# Substitutions in a nanobody designed against LptC

The target was the LPS export ABC transporter periplasmic protein LptC from Flavobacterium.

Target sequence: MKKLFLLILIGTSFGAYCQKKKPAAKTSAAKTVLTKSGDLSAELSERKDNYRFYVITGKDTLTAKTISKQNGAPTNVKITPFNGGTAKLQAISWVEKKTVGDAKSKLENISETHTEVWDAATKTRVYENVQMVNNISEVVWLDPNKTASKTVEKIKRDGCECSINPDGDIVLKNKTQESRLKYDPVTQKFVPRK

Starting nanobody, numbered sequentially along the chain: QVQLQESGGGLVQAGGSLRLSCTASGRTYFVRSMGWFRQAPGKEREFVATVSLSLGTTDYADSVKGRFTISRDNAKNTVYLQMNSLKPEDTAVYYCAASSSSLVDYIAAYAYWGQGTQVTVSS

The predicted pose of the binder on its target:
Amino acid sequence: MKKLFLLILIGTSFGAYCQKKKPAAKTSAAKTVLTKSGDLSAELSERKDNYRFYVITGKDTLTAKTISKQNGAPTNVKITPFNGGTAKLQAISWVEKKTVGDAKSKLENISETHTEVWDAATKTRVYENVQMVNNISEVVWLDPNKTASKTVEKIKRDGCECSINPDGDIVLKNKTQESRLKYDPVTQKFVPRK
Amino acid sequence: QVQLQESGGGLVQAGGSLRLSCTASGRTYFVRSMGWFRQAPGKEREFVATVSLSLGTTDYADSVKGRFTISRDNAKNTVYLQMNSLKPEDTAVYYCAASSSSLVDYIAAYAYWGQGTQVTVSS
Repeated sequence: MKKLFLLILIGTSFGAYCQKKKPAAKTSAAKTVLTKSGDLSAELSERKDNYRFYVITGKDTLTAKTISKQNGAPTNVKITPFNGGTAKLQAISWVEKKTVGDAKSKLENISETHTEVWDAATKTRVYENVQMVNNISEVVWLDPNKTASKTVEKIKRDGCECSINPDGDIVLKNKTQESRLKYDPVTQKFVPRK
Repeated sequence: QVQLQESGGGLVQAGGSLRLSCTASGRTYFVRSMGWFRQAPGKEREFVATVSLSLGTTDYADSVKGRFTISRDNAKNTVYLQMNSLKPEDTAVYYCAASSSSLVDYIAAYAYWGQGTQVTVSS
């Protein structure tokens, strides 16, 4: 029995793994580089039943996610270096889309914008955000016997739009309000700028 | 489709303590923070505390710093508010809230809300 070892597992402990026996066979699917910034790369590996989404610095993996093929590959993948005070940080953003339900009753088309901020030197995630937009299409019956219907469409939103200002602040905003978070390099946390 | 259920409210003497709980259920995979707001009679709902579920980072309203502690148990999808040294002005309905954004201290950032639990602090 061939033991195929996935060598790119997680954290600071993913040093040398066992070597591939068959080229690419049991160990890895080919990785596609989606984007690069400095020594970071965002990469996608297509598997039989899913995608694996990676952010890699050198031979270290900062993040790895499994994404269902029903949802498609992540899009709008960006890596943006910036300074949080004296700290050197990396913003990583991407979009995942999901479809839930069916058109005969209720269909949800969900778009999720993910933002993570990492300190690549310490391999510490220091912030995360998701903004969700759900476009809902729902059949509503006009009579008790279900002989007439109409489709009602609405948008449900959760979370805030997340952006990085040139000065290193995170700006969170929605339709009516905006707030700013500043990085505190002592505590290694983003905190509200009040 | 996130449901929030609060528990732990009640009547307590000034100087006493209470612990509130809030459990999230439903489609919780996108929730990044949970927090507490409160509303006293005749007043607007105000921020009390929030915690990032993945990072553990917290923020508090100035009026409760040092007396209240928010914590999380991710295995149970639950956050807690430990309220110590309670004062009559802490009397309010306490609402649990959830957001896909981390560490926000304003109402509009929270899309999901519990029904509230009454906390009454007698003098």

All structures and binding changes described here were predicted by computation, and none was confirmed experimentally.

## 1. Y29R, V104F and D105S

The starting nanobody was the first template, meaning the best design so far. Its Tyr29, in CDR1, lay against target Lys98 and hydrogen-bonded to Glu112. In CDR3, Val104 grazed target Leu172 and Asp105 formed a salt bridge with Lys194.

Together, the substitutions kept predicted affinity near baseline, and the template stayed. Arg29 paired with Glu112 and Phe104 met target Lys189, but the Lys194 bridge disappeared, as did one between binder Arg27 and target Glu108. Gains and losses may have cancelled.

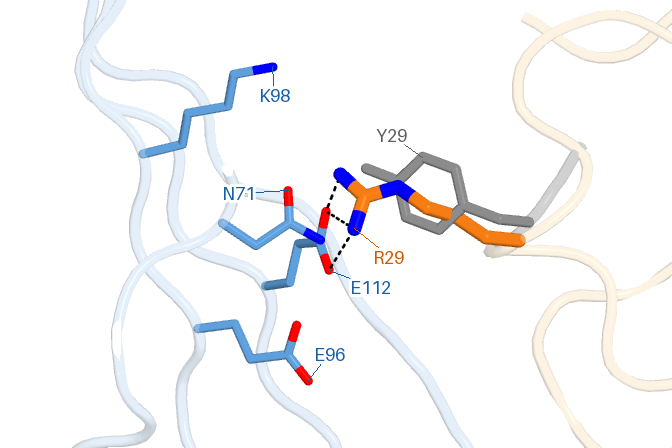
Y29R near target Lys98 and Glu112, with the old side chain gray, the new one orange and target residues blue. These views use one predicted model apiece and draw its polar contacts as dashes; a bond that most other predictions lack is treated as absent in the text.

## 2. S54D, T57Y and S100H

In CDR2, Ser54 hydrogen-bonded to target Glu128 and Thr57 rested on Lys189. CDR3's Ser100 paired backbones with target Val130 and also bonded to the Asp158 and Gly159 backbones.

These substitutions left a far weaker predicted binder, with no reliable pose, and were dropped. Histidine may have crowded the close backbone pairing, or Asp54 may have repelled Glu128.

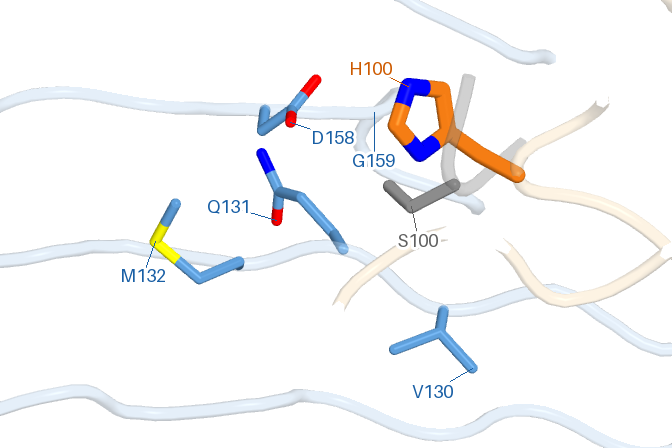
S100H beside target Val130, Asp158 and Gly159.

## 3. S100D and V104A

Binder Ser100 sat against the target backbone at Val130, while Val104 only brushed Leu172.

The template was predicted to outperform this variant by a wide margin, and was kept. No convincing complex emerged. A carboxylate among backbone carbonyls and near target Asp158 seemed a likelier cause than trimming a marginal valine.

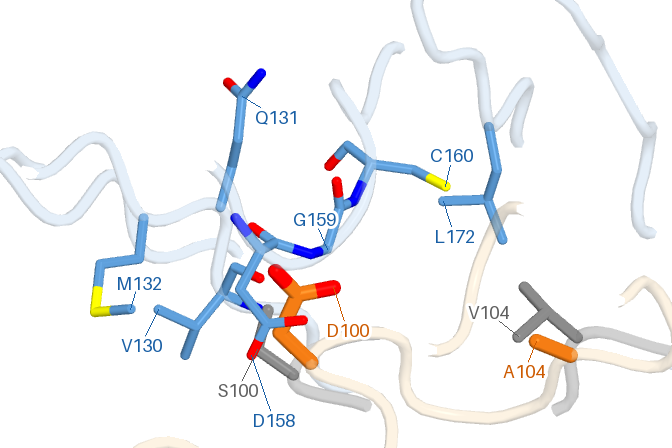
S100D and V104A laid onto the template's pose, near target Val130, Asp158 and Leu172.

## 4. Y29S and V31G

Binder Tyr29 contacted target Lys98 and Glu112, whereas Val31 had no consistent partner.

The result was a looser predicted binder, which was set aside. Ser29 hardly reached either partner, and the pose shifted, bringing binder Arg32 near the similarly charged target Lys65. Losing the ring or adding a flexible glycine could have unsettled CDR1.

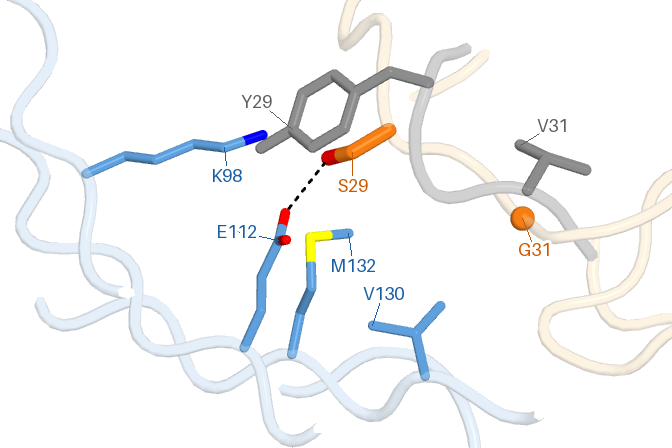
Y29S and V31G near target Lys98, Glu112 and Val130.

## 5. S101F, S102I and D105T

Binder Ser101 hydrogen-bonded to target Asn129 and the Cys160 backbone, Ser102 bonded to the Glu128 backbone, and Asp105 paired with Lys194.

Predicted affinity sank far below that of the template, which remained. The variant could not be placed reliably. Bulky hydrophobic groups probably suited this close, polar contact poorly, although the loss of Asp105's charge may have contributed.

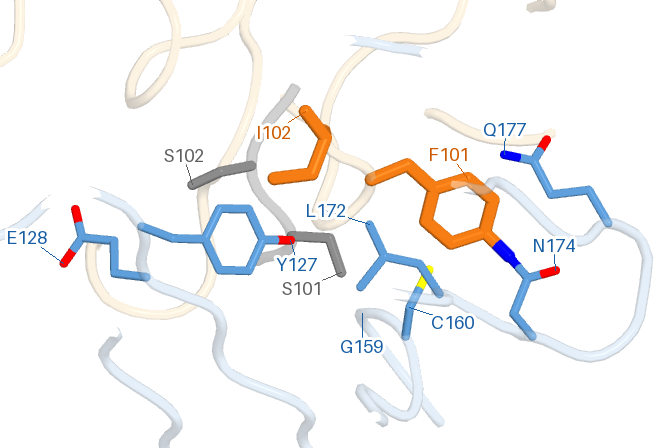
S101F and S102I near target Tyr127, Glu128 and Cys160.

## 6. S100D, A108T and Y112F

Besides Ser100 at target Val130, these CDR3 substitutions involved Ala108, whose backbone bonded to target Asn174, and Tyr112, which lay against Asp158.

They rendered the nanobody much less sticky in the prediction, with no dependable pose, and were discarded. Aspartate at 100 had now fared badly with different companions, strengthening the suspicion that the site disfavored it.

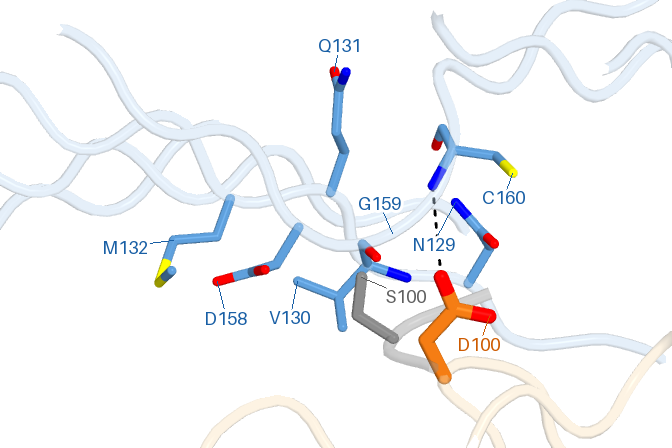
S100D among target Asn129, Val130, Asp158 and Gly159.

## 7. S99H and A109L

Both CDR3 residues made only glancing contacts, Ser99 with target Asp158 and Gly159, and Ala109 with Cys160 and Asn174.

The pair raised predicted affinity above baseline, and this variant became the template. Leu109 packed against target Leu172 and Ser179, while His99 merely skimmed Cys160. Leucine plausibly covered nonpolar surface beyond alanine's reach, though it was not tested alone.

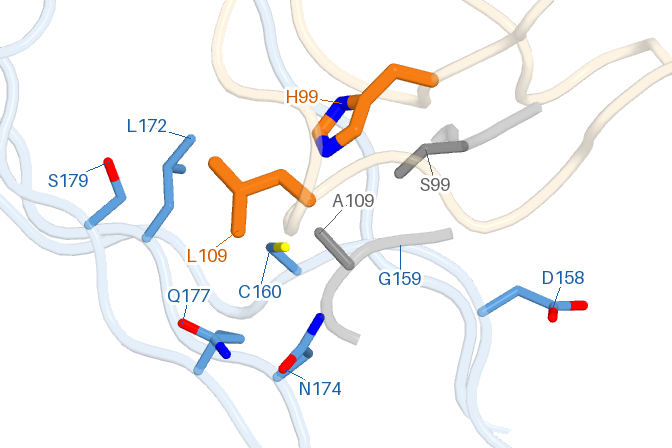
A109L and S99H near target Cys160, Leu172 and Ser179.

## 8. S101T and A108P

In the new template, Ser101 hydrogen-bonded to target Tyr127 and Asn129, and Ala108 rested against Gln177.

The substitutions left a weaker predicted binder and were not adopted. Thr101 kept both bonds and added contacts with target Leu172 and the Glu128 backbone, while Pro108 still met Gln177. These contacts did not explain the decline.

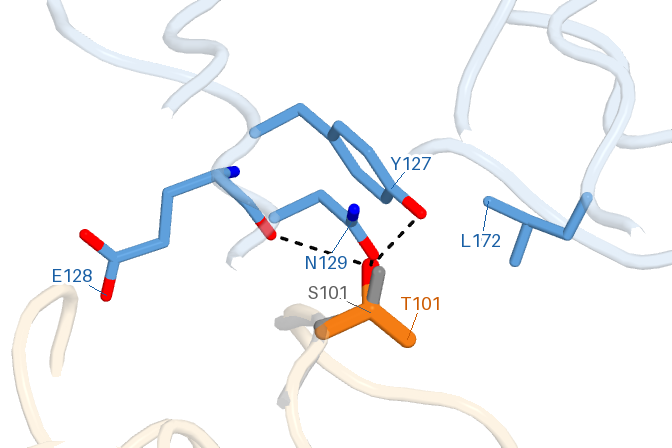
S101T with target Tyr127, Glu128, Asn129 and Leu172.

## 9. Y29S, S101T and A111D

Binder Tyr29 touched target Glu112 and Met132, Ser101 bonded to Tyr127 and Asn129, and CDR3's Ala111 had no steady partner.

This variant was predicted to outperform the template and replaced it. Ser29 retained the hydrogen bond to Glu112, Thr101 reached target Leu172 and the Glu128 backbone, and Asp111 bonded to Asn174. Binder Arg27 also gained packing against target Ile110. Since Y29S and S101T had each appeared in a weaker variant, their effects may have depended on the accompanying substitutions.

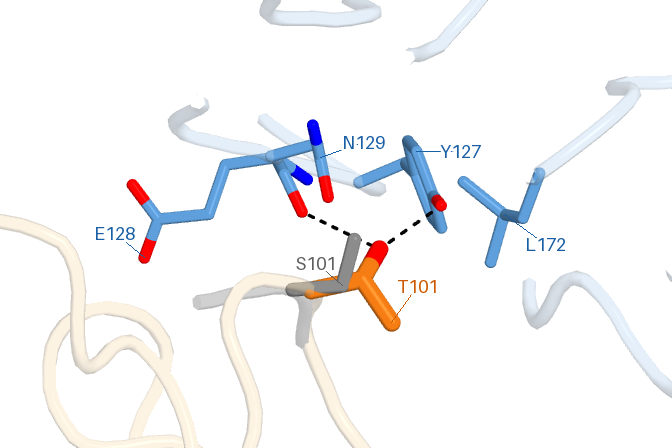
S101T beside target Tyr127, Asn129 and Leu172.

## 10. V104T and Y106L

In CDR3, Val104 now lacked a steady contact, and Tyr106 just reached target Pro192.

The resulting nanobody bound more loosely in the prediction, so the template stood. Leu106 packed on Pro192, and Thr104 found no partner. Elsewhere, binder Gln1 lost target Lys156 and Asp158, and Arg27 lost Ile110, which perhaps outweighed the local gain.

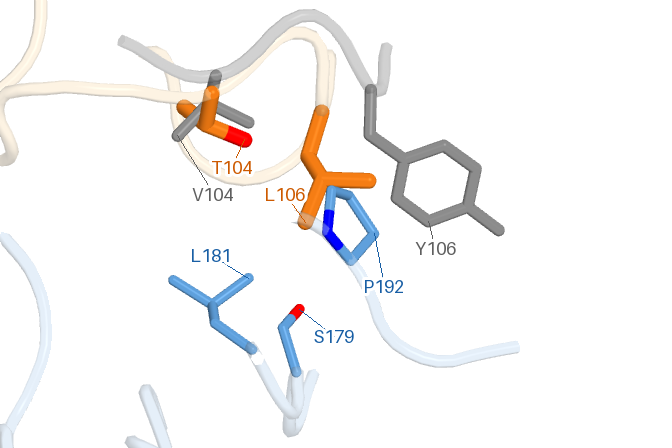
Y106L and V104T near target Ser179, Leu181 and Pro192.

## 11. F30S, H99Y and S102Y

CDR1's Phe30 covered target Val130, Met132, Asp158 and Gly159. Binder His99 grazed Cys160 and Leu172, and Ser102 paired backbones with target Glu128.

Computed affinity fell far below the template's, no credible pose was found, and the variant was dropped. Removing the phenyl ring probably cost nonpolar packing, and tyrosine at 102 may have obstructed the backbone pairing.

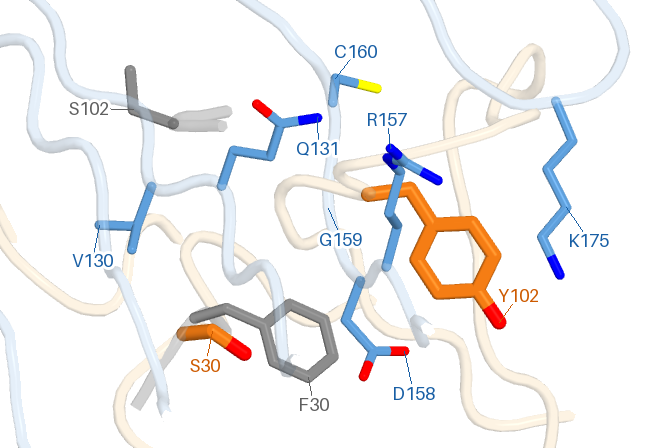
F30S and S102Y laid onto the template's pose, near target Val130, Asp158 and Gly159.

## 12. R27V, S100A and Y112M

Binder Arg27 bridged to target Glu108 and lay across Ile110 and Met132. Ser100 bonded to target Asn129, Val130 and Cys160, and Tyr112 to Asp158 and Gly159.

The substitutions made the nanobody far less sticky in the model and were not kept. The pose shifted, Val27 retained only Met132, Ala100 kept only its backbone pairing with Val130, and Met112 had no stable contact. Stripping three polar side chains at once likely removed too many anchors.

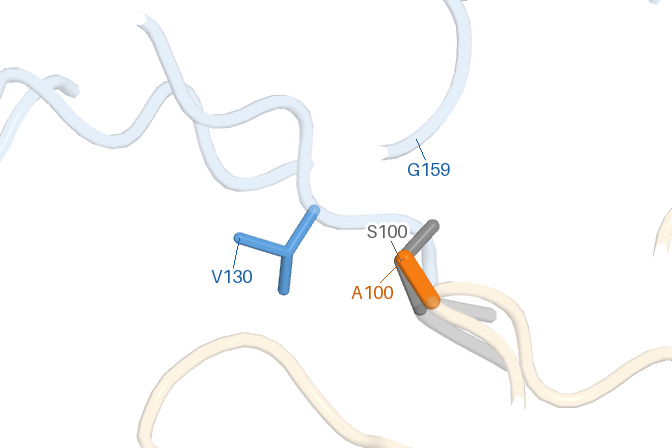
S100A near target Val130 and Gly159, with the old binder laid onto the new pose.

## 13. S52R, H99S and A108P

CDR2's Ser52 lightly touched target Glu128, and His99 skimmed Cys160 and Leu172. The backbone of binder Ala108 bonded to target Gln177.

These substitutions raised predicted affinity, giving a new template. Pro108 kept the Gln177 bond, Arg52 only grazed target Lys189, and the restored Ser99 had no steady contact. Binder Asp59 gained a salt bridge with Lys189, and Thr101 a bond to target Asn129. Proline may have stiffened CDR3 usefully, but its showing in variant 8 argued against a benefit in every context.

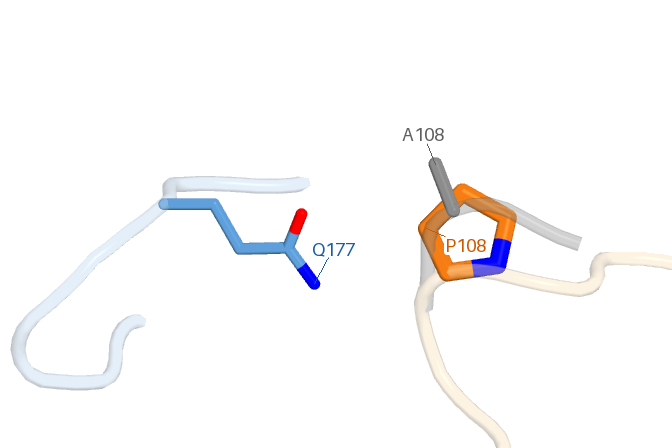
A108P beside target Gln177.

## 14. P108A and L109E

Binder Pro108 bonded through its backbone to target Gln177, and Leu109 packed against Leu172 and Ser179.

The template remained by far the better predicted binder, and the variant had no trustworthy pose. Earlier templates had accommodated Ala108, so the likelier cause was glutamate, which would put a charge against the nonpolar Leu172.

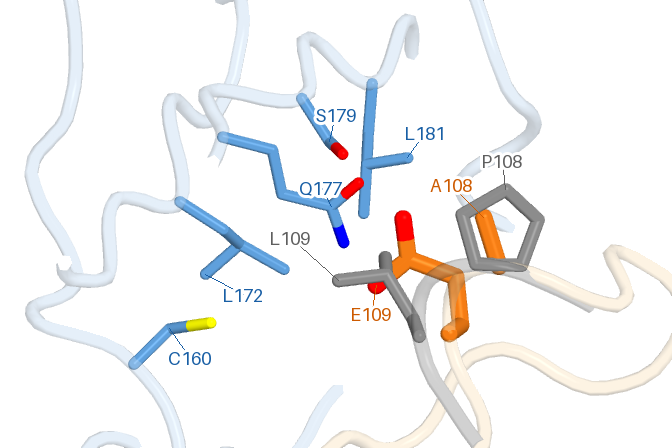
L109E and P108A laid onto the template's pose, near target Leu172, Gln177 and Ser179.

## 15. D59S and T101A

CDR2's Asp59 paired with target Lys189. Binder Thr101 bonded to target Tyr127, Asn129 and the Glu128 backbone, and touched Leu172.

The outcome was a looser predicted binder, and the template stayed. Both new residues made only faint contact with those partners. The lost salt bridge and hydroxyl bonds probably both mattered, though their shares could not be separated.

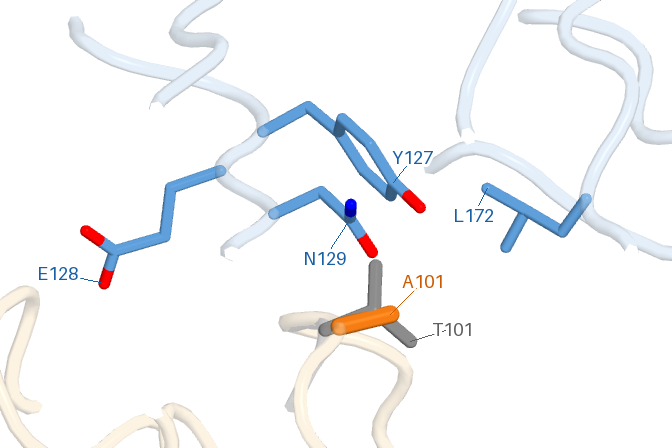
T101A with target Tyr127, Glu128, Asn129 and Leu172.

## 16. R52A and D111A

Binder Arg52 only brushed target Lys189, and Asp111 by now only brushed Gly159.

Predicted affinity stayed about level, and the template was retained. Neither alanine made a steady contact. Both charged side chains therefore appeared dispensable, even though each had arrived in an improved variant.

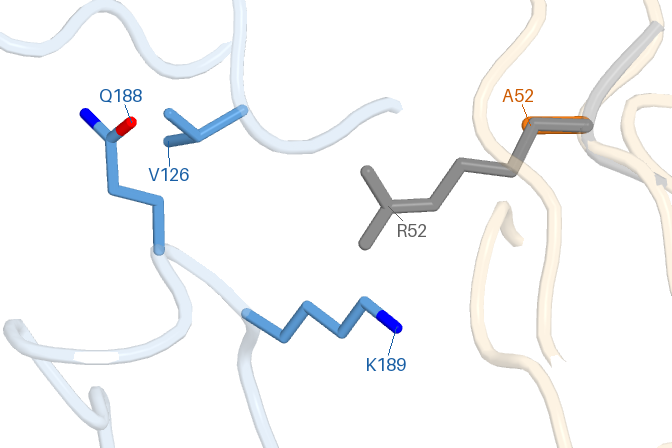
R52A near target Val126, Gln188 and Lys189.

## The final design

Variant 13 was the best overall, with a confidently modelled interface and far better predicted binding than the starting nanobody. It carried Y29S, S52R, S101T, A108P, A109L and A111D.

Final sequence: QVQLQESGGGLVQAGGSLRLSCTASGRTSFVRSMGWFRQAPGKEREFVATVRLSLGTTDYADSVKGRFTISRDNAKNTVYLQMNSLKPEDTAVYYCAASSTSLVDYIPLYDYWGQGTQVTVSS

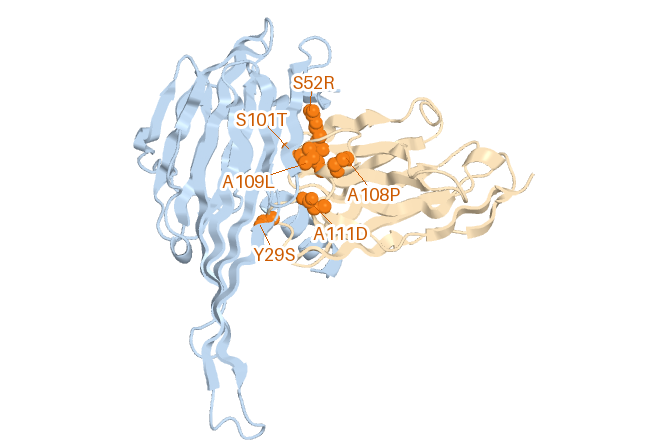
The final complex, with the target pale blue, the binder pale orange and side chains that differ from the start as orange spheres.

## What the predictions favored against LptC

The predictions favored small hydroxyl-bearing residues at binder positions 100 to 102, where Ser-Thr-Ser hydrogen-bonded along the target strand from Tyr127 to Val130. Nonpolar packing flanked this core, with Phe30 on target Val130 and Met132, and Leu109 on Leu172.

Around it, the preferred design matched charges, pairing binder Arg27 with target Glu108, Arg32 with Glu128 and Asp59 with Lys189. Binder Ser29 and Tyr112 added hydrogen bonds to target Glu112 and Asp158. The side chains at 52 and 111 seemed to matter little, and the value of Pro108 appeared to depend on context.

The predictions disfavored variants that replaced Ser100, put bulky groups at 101 or 102, placed a negative charge at 109, or removed the side chains of Arg27, Phe30, Asp59, Thr101 or Tyr112. Every variant combined substitutions, so these preferences remained inferences about individual positions.